Q: What surface of the target does the binder cover?

A: The target is a DUF1801 domain-containing protein from Microbacteriaceae. The binder, a helical minibinder of 64 residues, lies across several of its strands and their neighboring loops, a surface that mixes aromatic and charged side chains. All structures and changes in binding described here come from computation, and no measurement has confirmed them.

Q: These are the starting sequences.

Target: MAKPVDVSGTLDELDHPLRADIDEVRALVMGINPDISEQWKWNAPTFSYGGDYLFTFHLRPTDYLHLVVHHPDAPSVASELLEGDYKDGRRMIFLRGHDDVQARRDELERVIRELVRRTRER

Binder: GPLTLEEQVARFERLMEEAERTGNVKDFFDALLLSGPIEVHRRLEPMVDALAERQRARKRAAAR

Computed backbone of the complex, before any changes:
Amino acid sequence: MAKPVDVSGTLDELDHPLRADIDEVRALVMGINPDISEQWKWNAPTFSYGGDYLFTFHLRPTDYLHLVVHHPDAPSVASELLEGDYKDGRRMIFLRGHDDVQARRDELERVIRELVRRTRER
Amino acid sequence: GPLTLEEQVARFERLMEEAERTGNVKDFFDALLLSGPIEVHRRLEPMVDALAERQRARKRAAAR
Repeated sequence: MAKPVDVSGTLDELDHPLRADIDEVRALVMGINPDISEQWKWNAPTFSYGGDYLFTFHLRPTDYLHLVVHHPDAPSVASELLEGDYKDGRRMIFLRGHDDVQARRDELERVIRELVRRTRER
Repeated sequence: GPLTLEEQVARFERLMEEAERTGNVKDFFDALLLSGPIEVHRRLEPMVDALAERQRARKRAAAR
């Protein structure tokens, strides 16, 4: 039987320059709701709730964090964090350094809670 | 005109097969994540999961 991929261990091997910021975002998201799950998927940490994806990190950039929000209700959530106008419903969040992560921490939490709520109320 | 959902699924399936054959699976995951519609992500989930498992199995075998 295959074991789940250890996200933290995989990030250790990757040695991403923004590892501390990645971990801070991971901890924030996992603290919102005990039923949020984290897995290594699409070659990055991926977060899910109730059968819907919340977002996946895009780890190729090394000087900012890029979150790809592929939850089906992302277009309906009003937030300055959610960038893009993709007709397929994807949105992007960019966090540009430790200070940006701190400054936008509450809004990121609100966005994720809203996506969780929309999944629950389906 | 724009590709139908089934045409997009078929396109990404071909990209996935080529990526596995050539060893460029990380580039495939980027392409799917950054440019594939959400519906394609959902349709390809079982195949993505199977690809990821085959990669882990290959890594284990190569470490022997």

How do the rounds work?

A: Each round mutates the binder and compares the variant with the running best. Only mutations from a round that improves on it are carried forward.

Q: What does L51F do in round 1?

A: It is predicted to be strongly beneficial and enters the running best. Neither side chain at this helix 3 position has a steady target contact. Elsewhere, binder D30 gains packing on target R60, and binder E45 on target K41. The larger ring may help settle the binder's helices, an indirect effect.

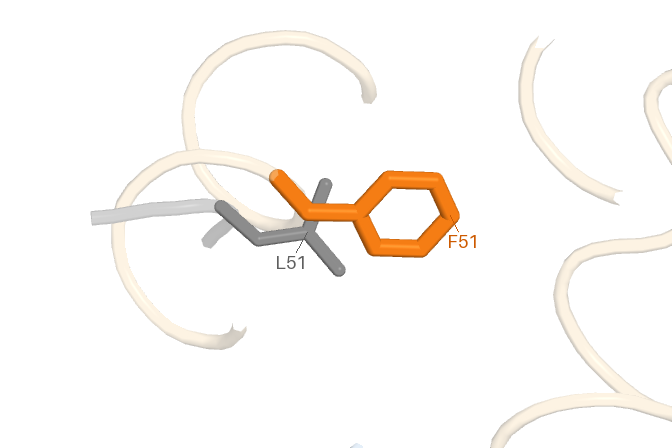
L51F, with no target residue near enough to draw; close-ups show the old side chain in gray, the new in orange and target residues in blue. Each close-up shows one of several predicted models, with close polar atoms joined by dashes; the text goes by what most predictions agree on, which may be fewer bonds.

Q: Round 2 is E45Y. How does it fare?

A: This mutation is predicted to be strongly deleterious. The glutamate, in helix 3, forms a salt bridge with target K41 and a hydrogen bond to target Y53. With tyrosine, the binder has no reliable placement, possibly because a bulky neutral ring cannot replace the carboxylate.

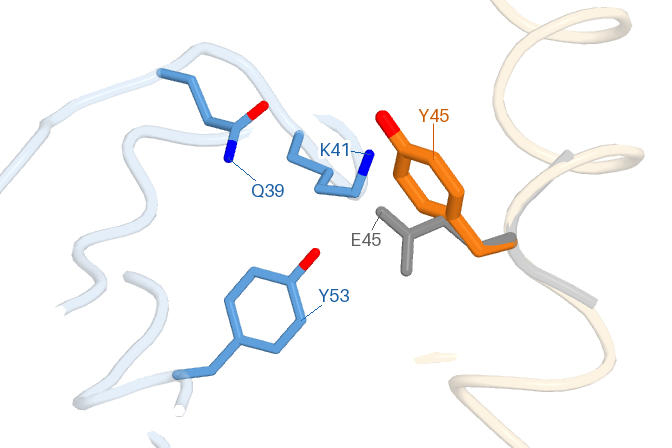
E45Y laid onto the earlier design's pose, with target Q39, K41 and Y53.

Q: What about H41L with M47R in round 3?

A: The pair is predicted to be beneficial, and both are kept. In helix 3, leucine rests against target W42 as histidine does, while position 47 makes no lasting target contact either way. A nonpolar side chain may suit the tryptophan better, but the credit cannot be divided.

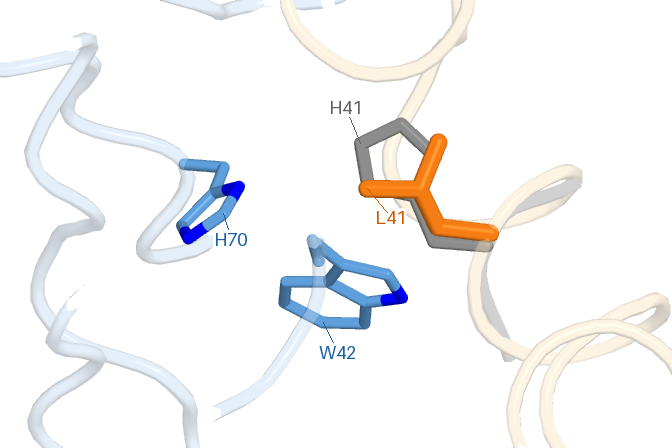
H41L with target W42 and H70.

Q: And L5Y with V48T in round 4?

A: Together they are predicted to be beneficial and join the running best. Position 5, in helix 1, stays clear of the target, and position 48, in helix 3, only grazes target W42 before and after. Binder I38 gains packing on target Y53, and binder E45 on W42, which suggests a subtle change in seating from either mutation or both.

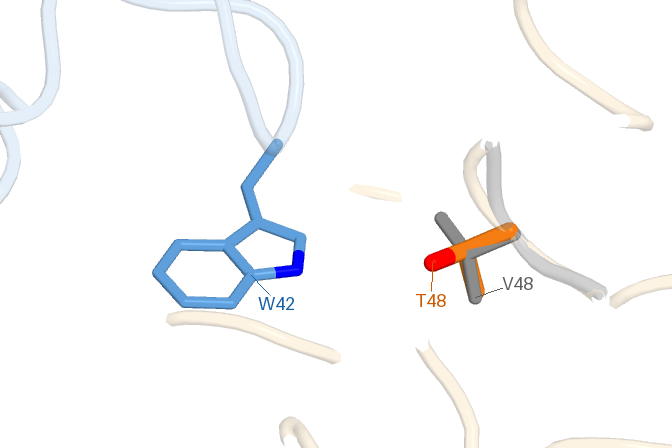
V48T with target W42.

Q: What happens with K26S in round 5?

A: The change is predicted to be neutral and is not kept. Lysine and serine alike merely brush target N43 and R60 from helix 2. Binder E45 loses its packing on target W42, at no evident cost.

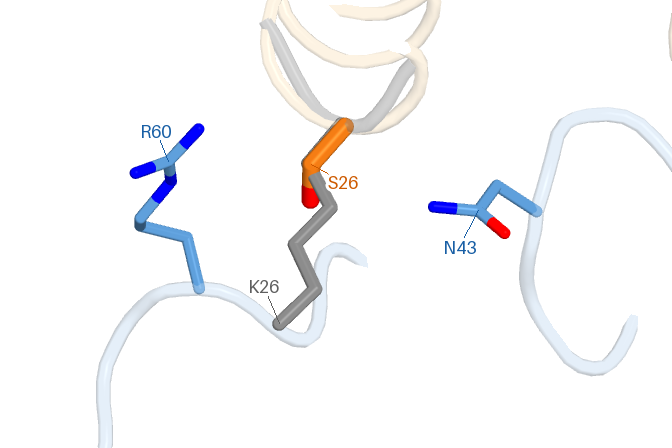
K26S with target N43 and R60.

Q: Round 6 combines F29L and L34V. What follows?

A: That combination, in helix 2, is predicted to be strongly deleterious. Binder F29 lies against target W42 and N43, whereas leucine reaches only N43. Valine preserves L34's packing on target H58 and its backbone hydrogen bond to target R90. The lost aromatic contact is the likelier cause, though this round cannot separate the two.

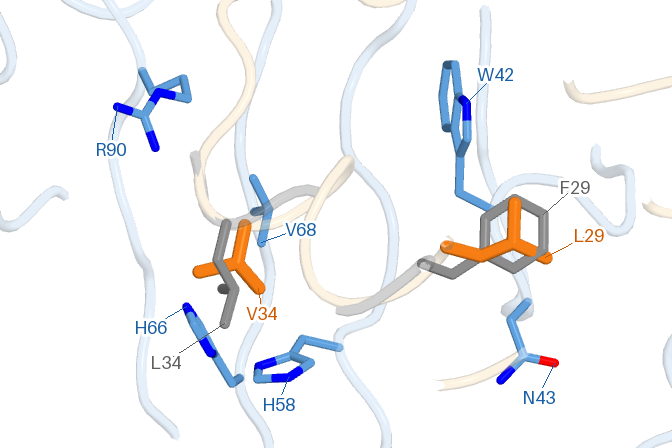
F29L and L34V with target W42, N43, H58, H66, V68 and R90.

Q: How does E45R do in round 7?

A: Arginine is predicted to be strongly deleterious. The glutamate now packs against target K41, W42 and Y53 and hydrogen-bonds to Y53; the variant has no dependable binding arrangement. A positive charge beside K41 is probably unwelcome, and like tyrosine, arginine lacks the carboxylate.

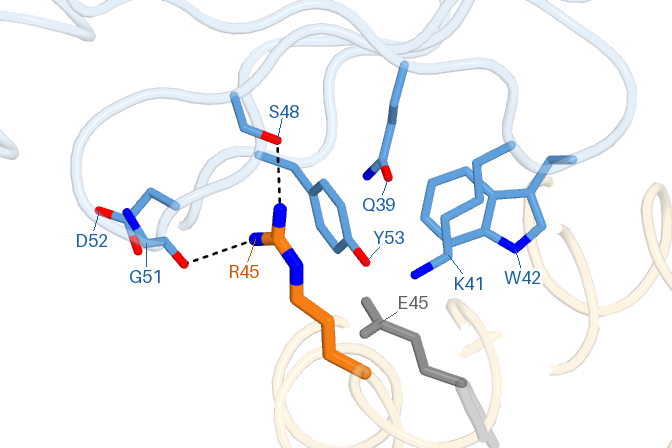
E45R with target Q39, K41, W42, S48, G51, D52 and Y53.

Q: What comes of L41F in round 8?

A: The larger side chain is predicted to be strongly deleterious, although it still meets target W42. Binder L33 loses target V68, and binder I38 trades target Y53 for G89 and R90. The ring may be too bulky to let its neighbors sit as before.

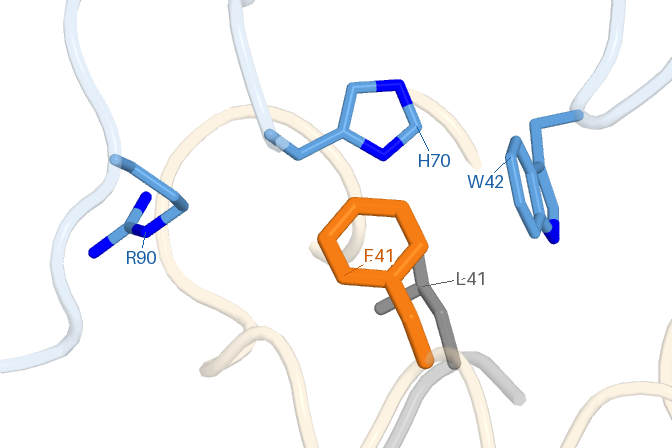
L41F with target W42, H70 and R90.

Q: Round 9 pairs D27T with D30T. What is the result?

A: Replacing both is predicted to be strongly deleterious. These helix 2 aspartates each form a salt bridge with target R60, and D30 also hydrogen-bonds to target H58. The short, uncharged threonines keep only a glancing touch on R60, from position 30. The binder shifts, pulling its F29 off target W42 and its L33 off target T56 and V68, so the acids appear to hold this helix in place.

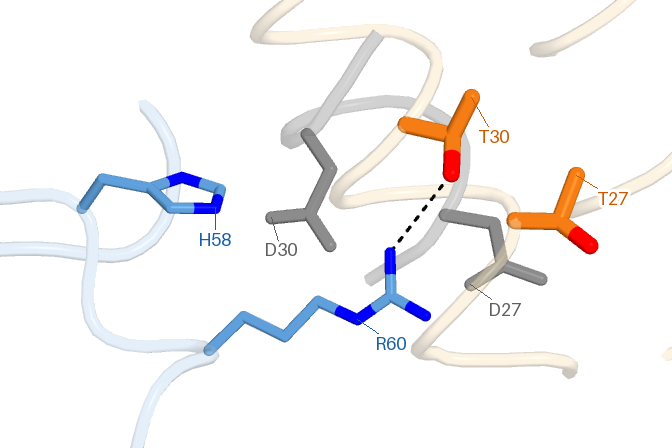
D27T and D30T with target H58 and R60.

Q: And D30Q with R42S in round 10?

A: These mutations are predicted to be strongly deleterious, leaving the binder's position uncertain. Glutamine removes a charge that pairs with target R60. In helix 3, serine is probably too short to replace binder R42, which packs on target Y53 and hydrogen-bonds to the backbone of target G51. Either loss could be responsible.

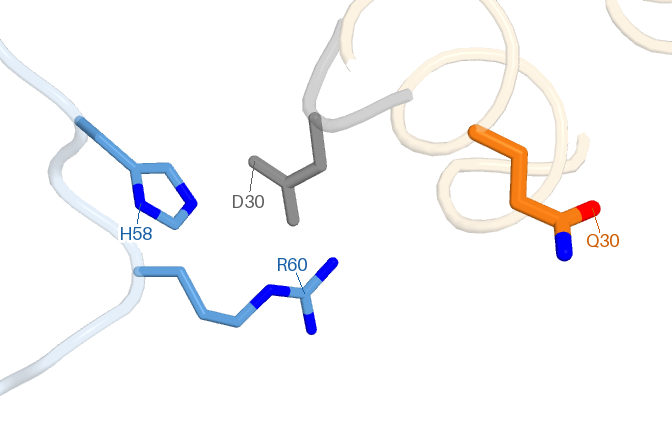
D30Q laid onto the earlier design's pose, with target H58 and R60.

Q: What do D49W and R56I do in round 11?

A: The two helix 3 mutations are predicted to be strongly deleterious. Tryptophan gives up D49's salt bridge with target K41 and only skims target Q39 and W40, while isoleucine retains R56's packing on target V5. The binder moves, and its L33 and I38 lose contacts. The missing salt bridge is a plausible but unisolated cause.

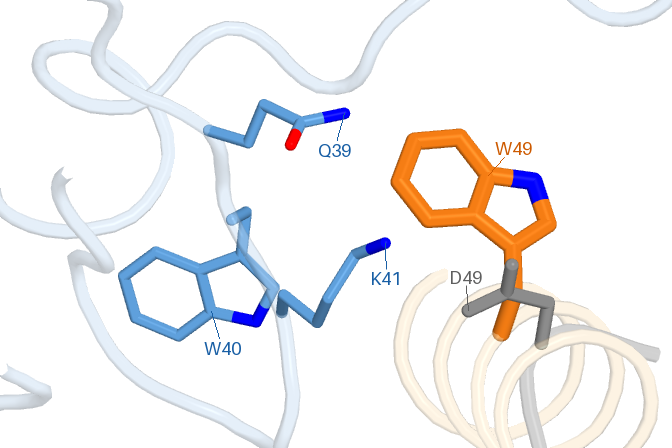
D49W with target Q39, W40 and K41.

Q: Round 12 brings S35A and G36R. How do they compare?

A: They are predicted to be strongly deleterious. Both positions, where helix 2 ends in a loop, only graze target R90 before and after, and the arginine also brushes target D88. Binder I38 loses target Y53, and binder E45 loses target W42. The turn may need glycine's flexibility, but the direct contacts explain little.

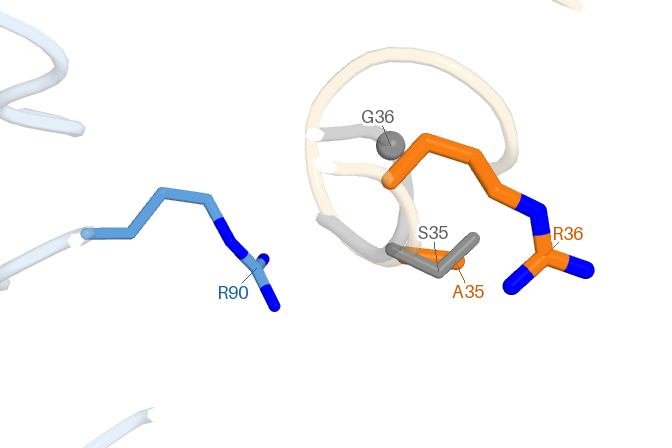
S35A and G36R with target R90.

Q: What about L33F with K59R in round 13?

A: This pair is predicted to be strongly deleterious. Binder L33 sits on target T56, H58 and V68. Phenylalanine keeps these and adds target W42, F57 and H70, including a backbone hydrogen bond to H70. Position 59 loses only a faint touch on target E13. The contacts do not explain the result, though crowding by the ring is possible.

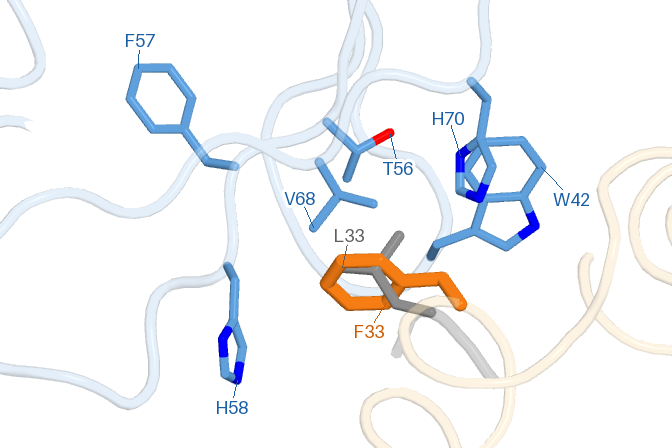
L33F with target W42, T56, F57, H58, V68 and H70.

Q: And E45D with D49S in round 14?

A: The variant is predicted to be strongly deleterious, with no trustworthy placement on the target. Aspartate keeps the charge but may fall short of target Y53, while serine cannot form D49's salt bridge with target K41. Their separate effects are unknown.

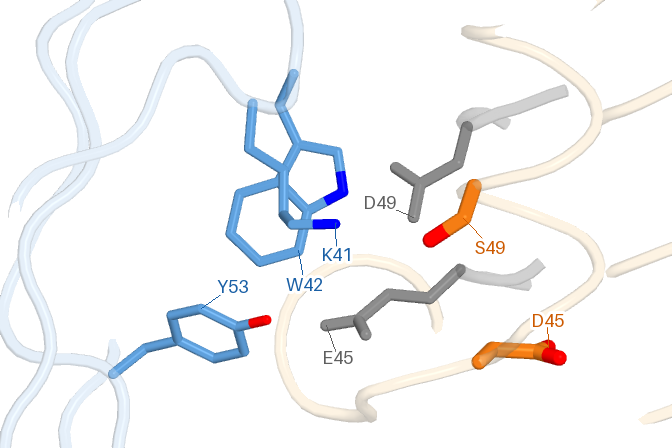
E45D and D49S laid onto the earlier design's pose, with target K41, W42 and Y53.

Q: How do P37N and R56E fare in round 15?

A: Jointly they are predicted to be strongly deleterious. In the binder's loop, asparagine meets target D88 as proline does, but glutamate loses R56's packing on target V5. Binder I38 also leaves target Y53. A looser loop or the lost V5 contact could account for it.

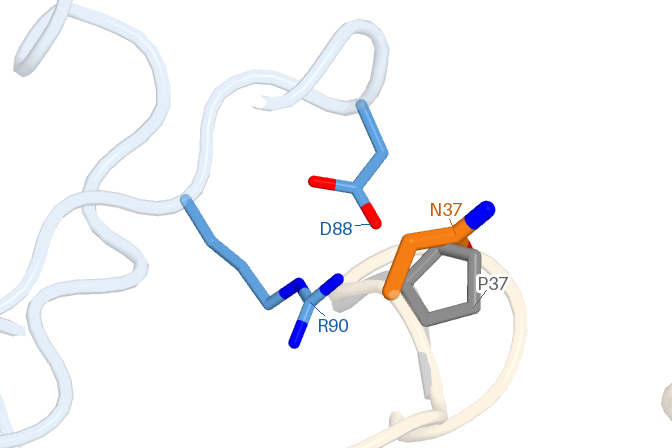
P37N with target D88 and R90.

Q: Round 16 tries I38A with L41M. What happens?

A: The exchange is predicted to be neutral, so the running best stands. Alanine gives up I38's packing on target Y53 and H70, while flexible methionine stays against target W42. Binder R42 loses its contacts and binder L33 loses target V68, but binder L33 and G36 gain backbone hydrogen bonds to target R90, which may compensate.

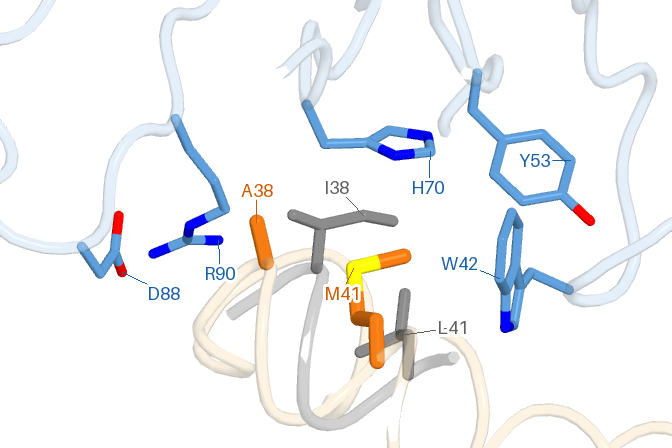
I38A and L41M with target W42, Y53, H70, D88 and R90.

Q: What of D30T with S35P in round 17?

A: Their combined effect is predicted to be strongly deleterious. Threonine touches target H58 and hydrogen-bonds to target R60, but the salt bridge is gone. Proline packs on target M92, and the nearby binder backbone gains hydrogen bonds to target R90, while binder L33 and L34 both leave H58. Lost charge or a distorted helix end could be the cause.

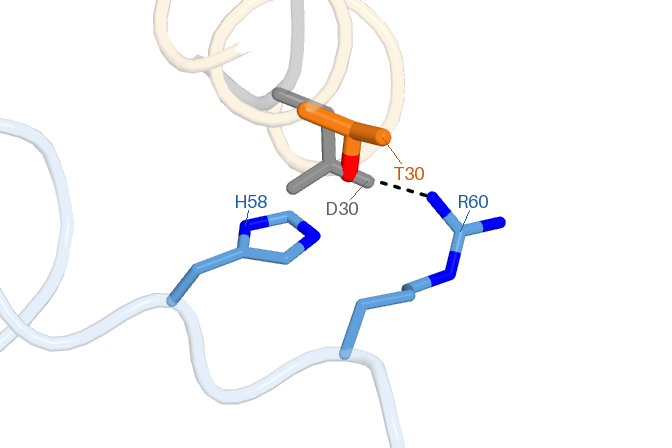
D30T with target H58 and R60.

Q: What does L32I do in round 18?

A: It is predicted to be deleterious. Leucine lightly touches target W42, and isoleucine has no steady target contact. Branching close to the backbone may also suit helix 2 less well.

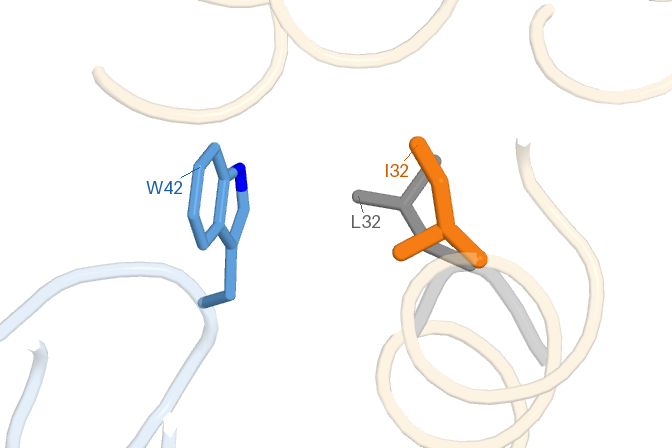
L32I with target W42.

Q: And F29L alone in round 19?

A: By itself, it is predicted to be strongly deleterious. Leucine again keeps target N43 and loses target W42, and binder D30 stops packing on target R60. F29L could therefore explain round 6 without L34V, and the aromatic ring appears important here.

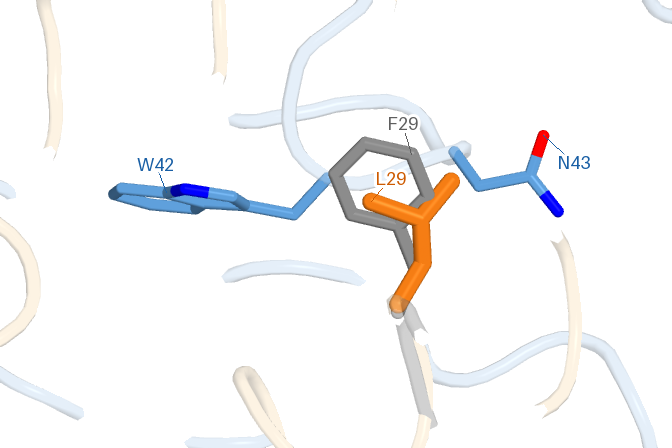
F29L with target W42 and N43.

Q: Which design comes out best overall?

A: The one from round 4, carrying L5Y, H41L, M47R, V48T and L51F. It is predicted to bind far better than the start, with a confidently modelled interface, although only L41 among the new residues packs on the target.

Final binder: GPLTYEEQVARFERLMEEAERTGNVKDFFDALLLSGPIEVLRRLEPRTDAFAERQRARKRAAAR

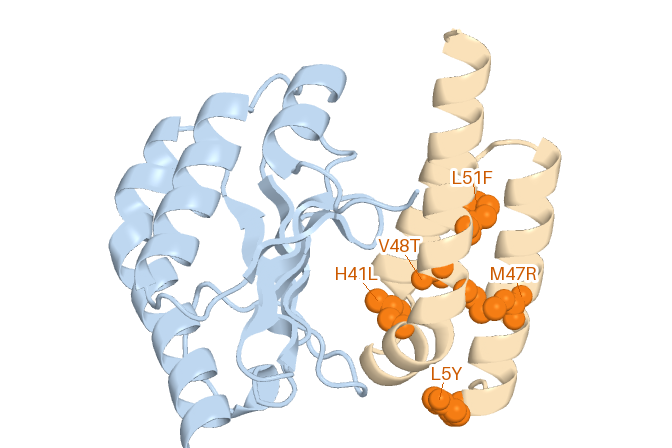
The final complex, with the target in pale blue, the binder in pale orange and side chains that differ from the start as orange spheres.

Q: What does this target want from a binder?

A: The predictions favor acidic side chains facing its positive charges: binder D27 and D30 at target R60, binder D49 at target K41, and especially binder E45 between target K41 and Y53. Of these, only E45 is tested alone.

Between those anchors, they favor fitted nonpolar packing. Target W42 takes an aromatic ring at binder position 29 and leucine, or perhaps methionine, at 41, with leucine preferred over isoleucine at 32. Binder L33 and L34 cover the patch around target H58. Binder I38 and R42 meet target Y53, though their contacts seem replaceable.

The predictions argue against removing the acids, shrinking F29 or putting phenylalanine at 41. Less certainly, they disfavor enlarging L33 or altering the turn at binder positions 35 to 37. Extra contacts alone do not ensure better predicted binding, while positions off the interface, such as binder 51, can improve it.